Reshaping a minibinder against Methanogenium acylphosphatase

The starting design is a 94-residue minibinder that lays its first strand alongside the last strand of its target, an acylphosphatase from Methanogenium. Its second helix reaches across to a target loop and the start of a target helix. All structures and effects on binding described here come from computation, not experiment.

Target sequence: MERDATGVLQRTVGIIVTGRVQHVGFRACVKKTAQNLAVTGVVMNLPDGTVSIRATAEPVILEKFVSLLYSCPRALVRDVRIADETDCVFDGFSIVFAE

Starting binder sequence: DLSDISAEELAELMYGEEGIMLFSDGSYAVFIVVKGGLRVRTSDGDEYTFKFKNRKVELIEAKGKNSKESYRKALKAAEKFVKENMKDLLAYLN

Predicted starting complex, target first:
């Protein structure tokens, strides 16, 4: 059985980033990193001081994306928690705000 | 004085930032930082241009139907952007 044209597997993960990650330009760094890797998804600040990311890409690309989050200037990433999520289609990568 | 950060300084530091505001009724507003301000498009198709002024926003242009609800959403998005990104800017400068 031949892998079809969609044989490239996409995964969606939820990522919670803990550390000095709000008010230091981290969300902009996340978006830039995602755009450079063609990762789609969203990033937002949570009220508890963490940053929430939903990201869709190939598993190998997601691993690289996460590793690069530690390199964002002015931020100090202490912990990254990752969980698989229901697959989701995103149009690019966006910084999201909510009421 | 950090409280005296001008709209031009804010725009330079935030230049090219984009974002989406989500509302509880399923509507949204997308925005992009432009020179000295913020351009906001609501999911109804209306477009608003705000100027940053004294840590607030001032509407300078509206396009489309410009319903009261669409404007309220666009204004809320612009104010949320300033509120969240002014904190980022002040933290960066300290």
């Amino acid at each position: 059985m031949e892998r079809d044209a969609t044989g490239v597997l996409q995964r969606t993960v939820g990522i919670i980033v803990t550390g000095r990650v709000q008010h230091v330009g981290f969300r902009a760094c996340v978006k830039k990193t995602a755009q450079n890797l063609a990762v789609t998804g969203v990033v937002m600040n949570l009220p508890d001081g963490t940053v929430s990311i939903r990201a869709t890409a190939e598993p190998v690309i997601l691993e690289k994306f996460v590793s690069l989050l530690y390199s964002c200037p002015r931020a100090l990433v202490r912990d990254v928690r990752i969980a698989d999520e229901t697959d989701c289609v995103f149009d690019g990568f966006s910084i999201v705000f909510a009421e | 004085d950090l409280s005296d950060i001008s709209a031009e300084e804010l725009a330079e530091l935030m230049y090219g930032e984009e974002g989406i505001m989500l509302f509880s009724d399923g509507s949204y507003a997308v925005f992009i930082v432009v020179k000295g301000g913020l351009r906001v498009r609501t999911s109804d198709g209306d477009e608003y241009t705000f100027k940053f002024k004294n840590r607030k926003v001032e509407l300078i242009e509206a396009k489309g139907k410009n319903s009261k609800e669409s404007y309220r959403k666009a204004l809320k998005a612009a104010e949320k952007f300033v509120k969240e990104n002014m904190k980022d800017l002040l933290a960066y400068l300290n």

Residues belong to the binder unless marked as the target's. Ile20 and Leu22 pair the strands through backbone hydrogen bonds to target Ile95 and Phe97, and Met21, Phe31, Lys80 and Glu84 gather around the latter's ring. Glu18 forms a salt bridge with target Lys31, while Glu84 and Asp88 pair with target Arg27. Each variant is built on, and compared with, the best so far, called the working design.

The E17V and D88E variant is predicted to be less able to bind. Glu17 only grazes the target, whereas Asp88 engages target His23 and Arg27. The variant has no reliable modelled placement, so the cause is unclear.

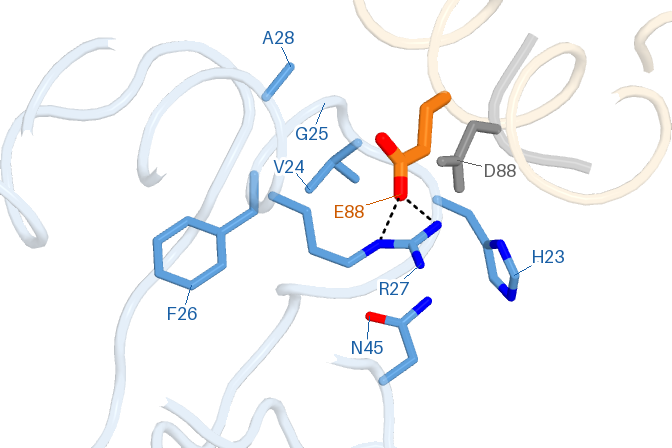
D88E near target His23 and Arg27, with the old side chain gray, the new one orange and target residues blue. Each close-up shows one of several predicted models, with close polar atoms joined by dashes; a bond that most other predictions lack is treated as absent in the text.

Predicted affinity decreases following M21L, S24K and L89Y. Beforehand, Met21 rests on target Phe97 and Glu99, loop residue Ser24 brushes that glutamate, and helix residue Leu89 has no lasting contact. The new contacts are too uncertain to single out a culprit.

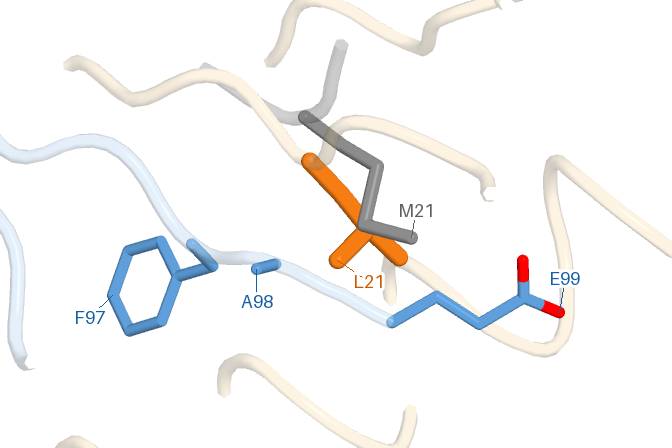
M21L beside target Phe97, Ala98 and Glu99.

Combining E18K, F31W and D88E is likely detrimental to modelled binding. This reverses the charge facing target Lys31, enlarges a second-strand ring against target Phe97 and lengthens the acid at target Arg27. No dependable pose shows which matters.

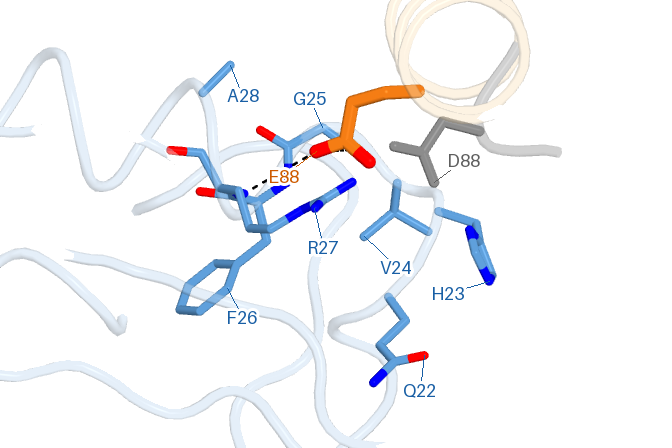
D88E by target His23, Gly25 and Arg27.

If you make F31L, F81L and K87S, predicted binding stays put. Position 31 gives up target Phe97 while Leu81, on the helix, takes it up. Ser87 largely lets go of target His23, but Asp88 and Ala91 gain contacts with target Gly25 and Arg74, respectively. Gains may offset losses, and the starting design stays.

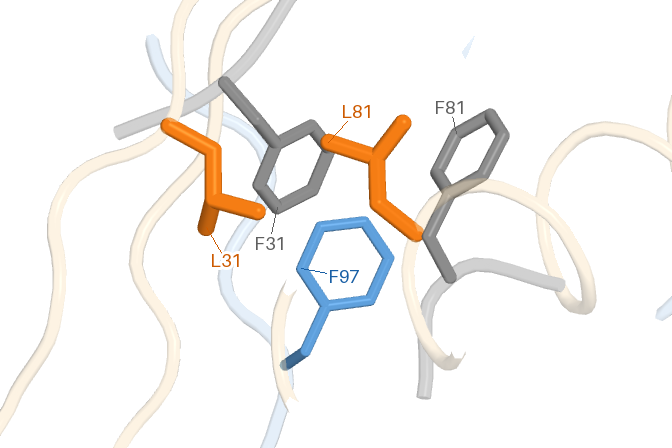
F81L and F31L around target Phe97.

The I20L, E84D, K87D and D88S variant is expected to bind less well. It alters a strand-pairing residue and three helix residues facing target His23 and Arg27. Shortening one acid and removing another could weaken salt bridges, though the variant's placement is unresolved.

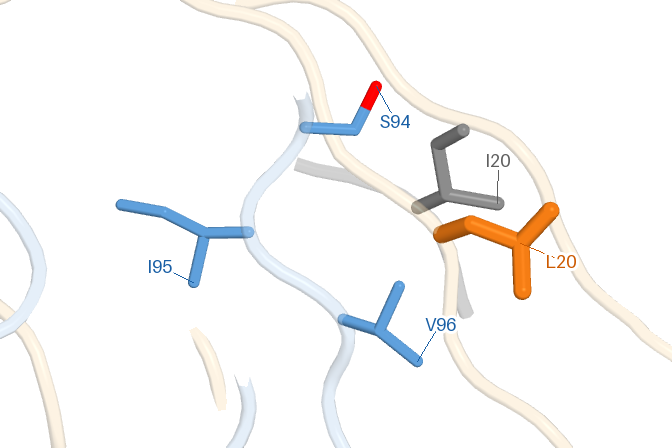
I20L alongside target Ser94, Ile95 and Val96.

Computed affinity following E18Y, M21I, F23K and E84F decreases sharply. Aromatic rings replace the acids paired with target Lys31 and Arg27, and two strand residues near target Glu99 change. Lost charge pairing is plausible, but no trustworthy pose confirms it.

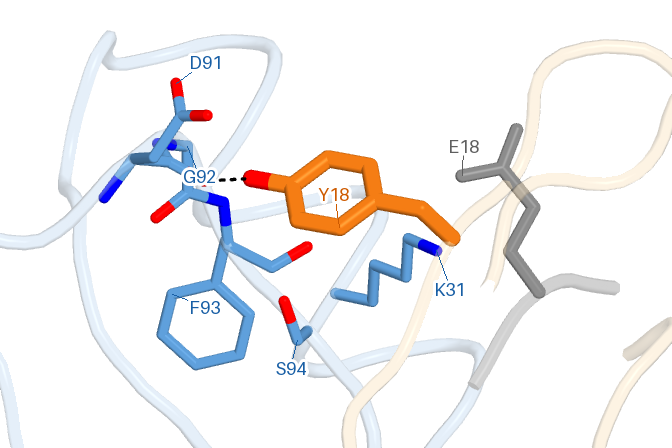
E18Y near target Lys31, Asp91 and Ser94.

Together, E18R, K80T and E84Q are predicted to be detrimental. The same two acids disappear, and a short threonine replaces the lysine lying against target Phe97. Where the new side chains settle is uncertain.

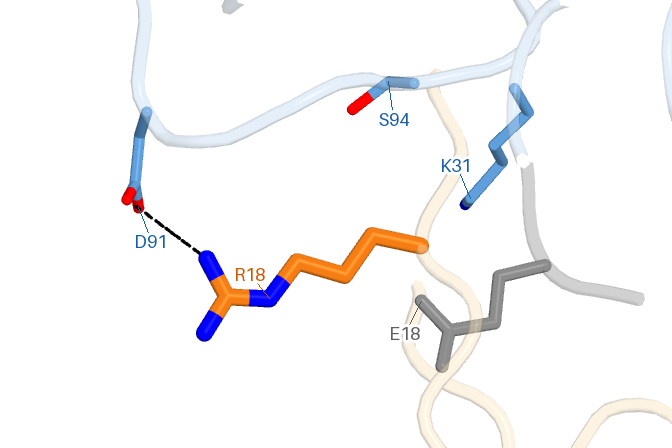
E18R among target Lys31, Asp91 and Ser94.

Make I20F and M21F, and modelled binding goes down. The old residues line the target's last strand around its Phe97. Two bulky rings may disturb that pairing, although the variant cannot be placed with confidence.

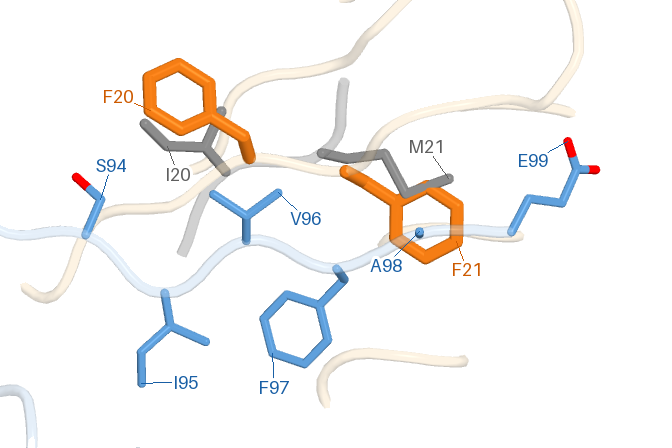
I20F and M21F along target Ser94 to Glu99.

The F81Y and K87E variant is predicted to bind about as well as the working design. Tyr81 skims target Phe97 as Phe81 does, and Glu87 drops the lysine's contact with target His23, which therefore seems dispensable. Neither substitution is kept.

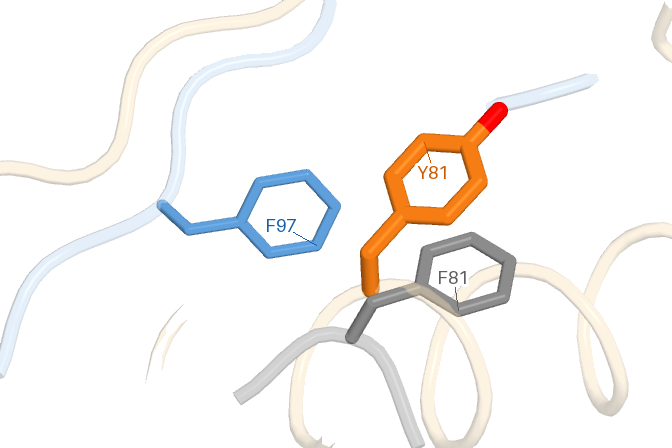
F81Y next to target Phe97.

Predicted affinity is maintained following K80I and D88V. Ile80 touches target Phe97 only lightly, and Val88 forfeits the hydrogen bonds to target His23 and the salt bridge to target Arg27. The contacts do not explain why this costs so little, and the pair is set aside.

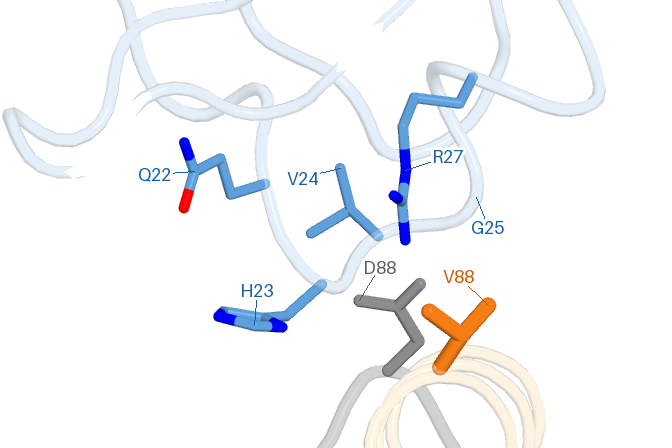
D88V near target His23, Gly25 and Arg27.

The set E17I, I20Y and R72L is likely detrimental to computed binding. Glu17 and helix residue Arg72 make only glancing contacts, while Ile20 pairs the strands. No clear pose emerges. Every replacement of Ile20 so far accompanies a loss, but never alone.

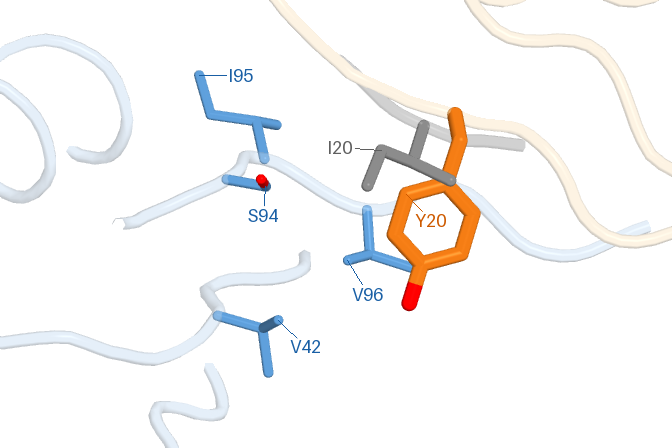
I20Y by target Val42, Ser94 and Val96.

With V30S and D88E, expected binding stays put. Position 30, on the second strand, has no steady contact either way. Glu88 keeps the bridge to target Arg27 and trades target His23 for Gly25. Neither is kept, but D88E alone seems unlikely to explain the earlier losses.

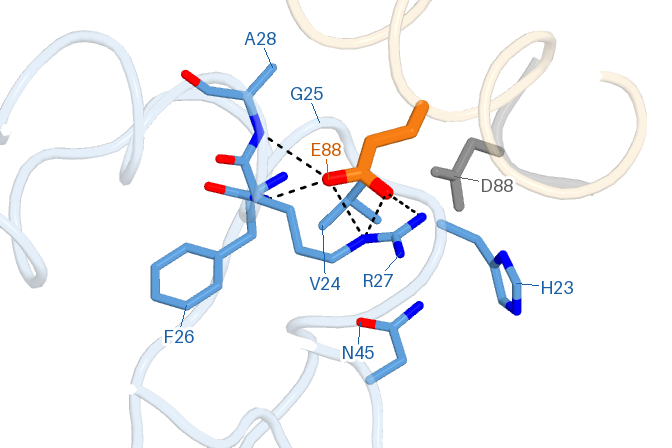
D88E against target Gly25 and Arg27.

The E18R, F31A, E84H and D88T variant is predicted to be less able to bind. It removes the acids paired with target Lys31 and Arg27, plus a ring touching target Phe97. Any of these could matter, and the new arrangement is uncertain.

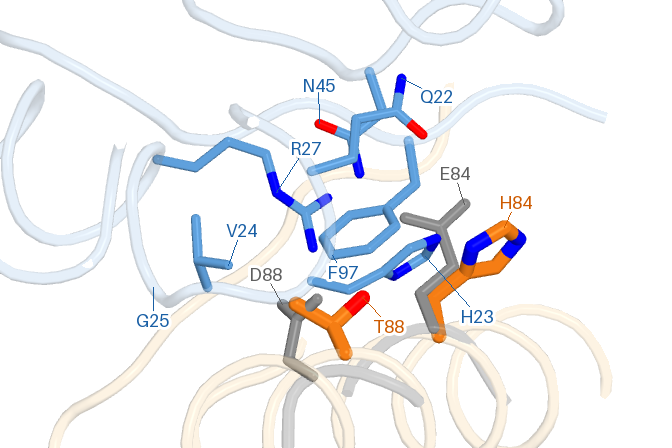
E84H and D88T near target His23, Arg27 and Phe97, with the variant laid onto the working design's pose.

Modelled affinity following E17D, E18K and N85E increases greatly. Where Glu17 hardly meets the target, Asp17 forms a salt bridge with target Lys31 and a hydrogen bond with target Gln35. Position 18 moves its salt bridge from target Lys31 to target Asp91 and adds a backbone hydrogen bond with target Ile95. On the helix, Glu85 replaces a marginal asparagine, pairing with target Lys31 and resting on target Ile95.

E18K appeared earlier in a losing variant, so the lysine may help only when other acids take over target Lys31. All three substitutions enter the working design.

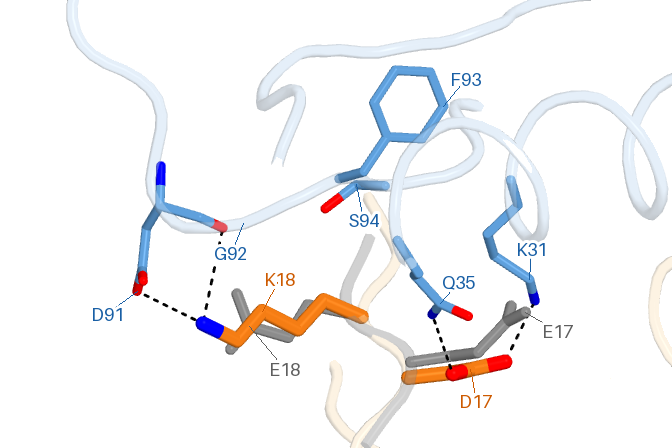
E18K and E17D near target Lys31, Gln35 and Asp91, with the old binder laid onto the new pose.

Making K18E, G19A, S43E and E85N is predicted to be strongly detrimental. The reversions remove the salt bridges from Lys18 to target Asp91 and from Glu85 to target Lys31, and Asp17 loses its bond to target Gln35. Ala19 gains contact with target Phe97, while loop position 43 stays uninvolved. Asp17 apparently cannot sustain the gain in this setting.

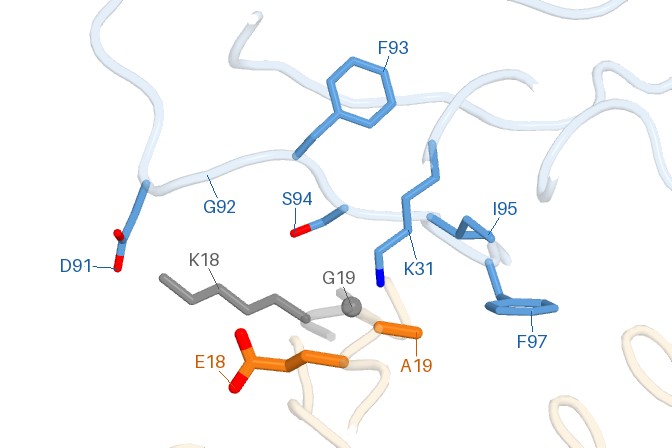
K18E and G19A by target Lys31, Asp91 and Phe97.

If you make K80I and L89Y, computed binding goes up. Ile80 lies against target Phe97 as the lysine did, and Tyr89 settles on target Ala28, which leucine only brushed. Asp88 gains a salt bridge to target Arg27, though Lys18 loses its backbone bond to target Ile95. The larger ring may cover the target helix better, but neither substitution is isolated, and earlier variants containing them brought no gain. Both are carried forward.

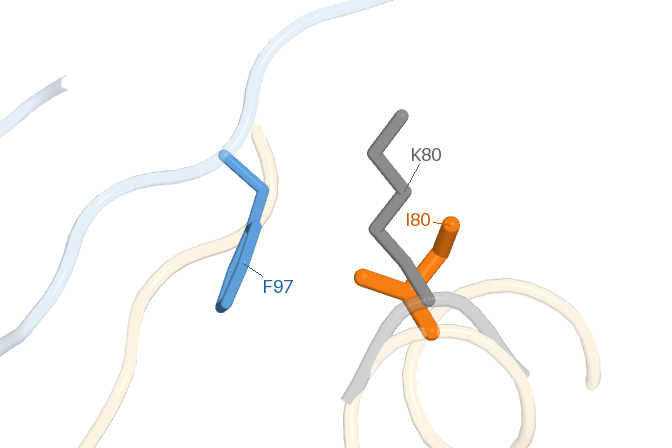
K80I beside target Phe97.

The M21L, S24K, F31W and A91I variant is expected to be better able to bind. Leu21 keeps target Phe97 and adds target Ala98, while Trp31 stays on the same ring. Lys24 retains a backbone bond to target Glu99 and swaps serine's side-chain bond for packing. Ile91 keeps its backbone bond to target Arg74 and reaches target Val24 and Gly25. Broader nonpolar contact may explain the gain. All four join the working design, although three featured in earlier losses, suggesting that context matters.

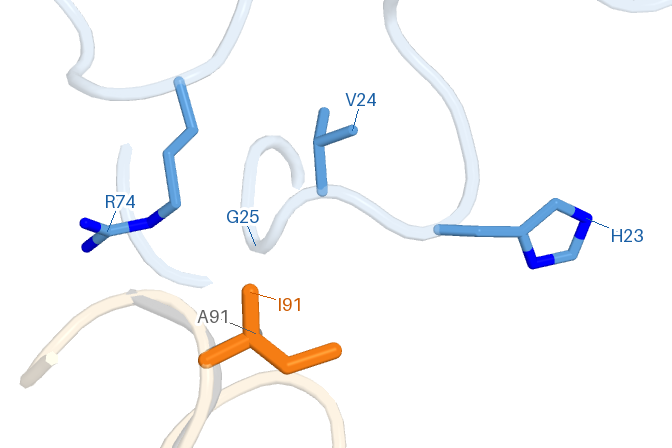
A91I near target Val24, Gly25 and Arg74.

Predicted affinity following L2Y, V57P and N66S is maintained. These positions, in loops and the fifth strand, have no lasting target contact before or after. The working design is unchanged.

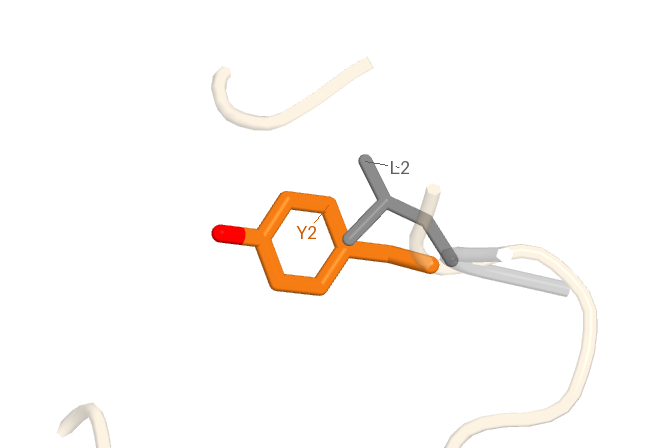
L2Y, with no target residue close enough to draw.

The combination D17E, K18E and D88E is likely detrimental to modelled binding. Glu17 gains salt bridges with target Lys31 and Lys32, and Glu88 shifts its hydrogen bonds to the backbone of target Phe26 and Arg27. However, position 18 loses target Asp91, Ser94 and Ile95, Tyr89 leaves target Ala28, and Tyr92 loses its bond to target Arg74. Both variants that undo Lys18 fare worse, which points to that lysine without isolating it.

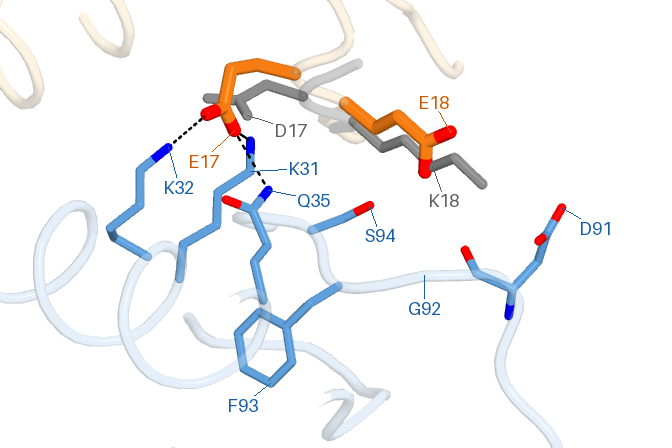
K18E and D17E near target Lys31, Lys32 and Asp91.

The best design overall carries E17D, E18K, M21L, S24K, F31W, K80I, N85E, L89Y and A91I. It has a confidently modelled interface and is predicted to bind far better than the start.

Final binder sequence: DLSDISAEELAELMYGDKGILLFKDGSYAVWIVVKGGLRVRTSDGDEYTFKFKNRKVELIEAKGKNSKESYRKALKAAEIFVKEEMKDYLIYLN

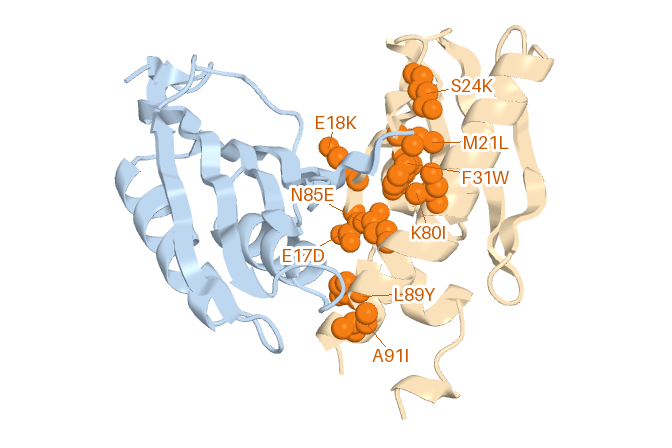
The whole final complex, with the target pale blue, the binder pale orange and side chains that differ from the start as orange spheres.

The predictions favor a binder that pairs with the backbone of target Ile95, Phe97 and Glu99 through positions 18, 20 and 22, with aliphatic side chains at 20 to 22. They favor enclosing target Phe97 with nonpolar groups, here Leu21, Trp31 and Ile80, alongside Glu84 and Glu85. Charges appear to work as a set, with acids at 17 and 85 facing target Lys31 and a lysine at 18 facing target Asp91. Along the helix, Asp88 offers hydrogen bonding to the backbone of target Gly25 and Ala28, while bulky Tyr89, Ile91 and Tyr92 cover the target's loop and helix, and the binder's terminal backbone holds target Arg74.

The predictions argue against aromatic rings at 20, replacing Glu84, and a positive charge at 18 without new acids for target Lys31. Each caution rests on substitutions made in groups, so judge a side chain together with its neighbors.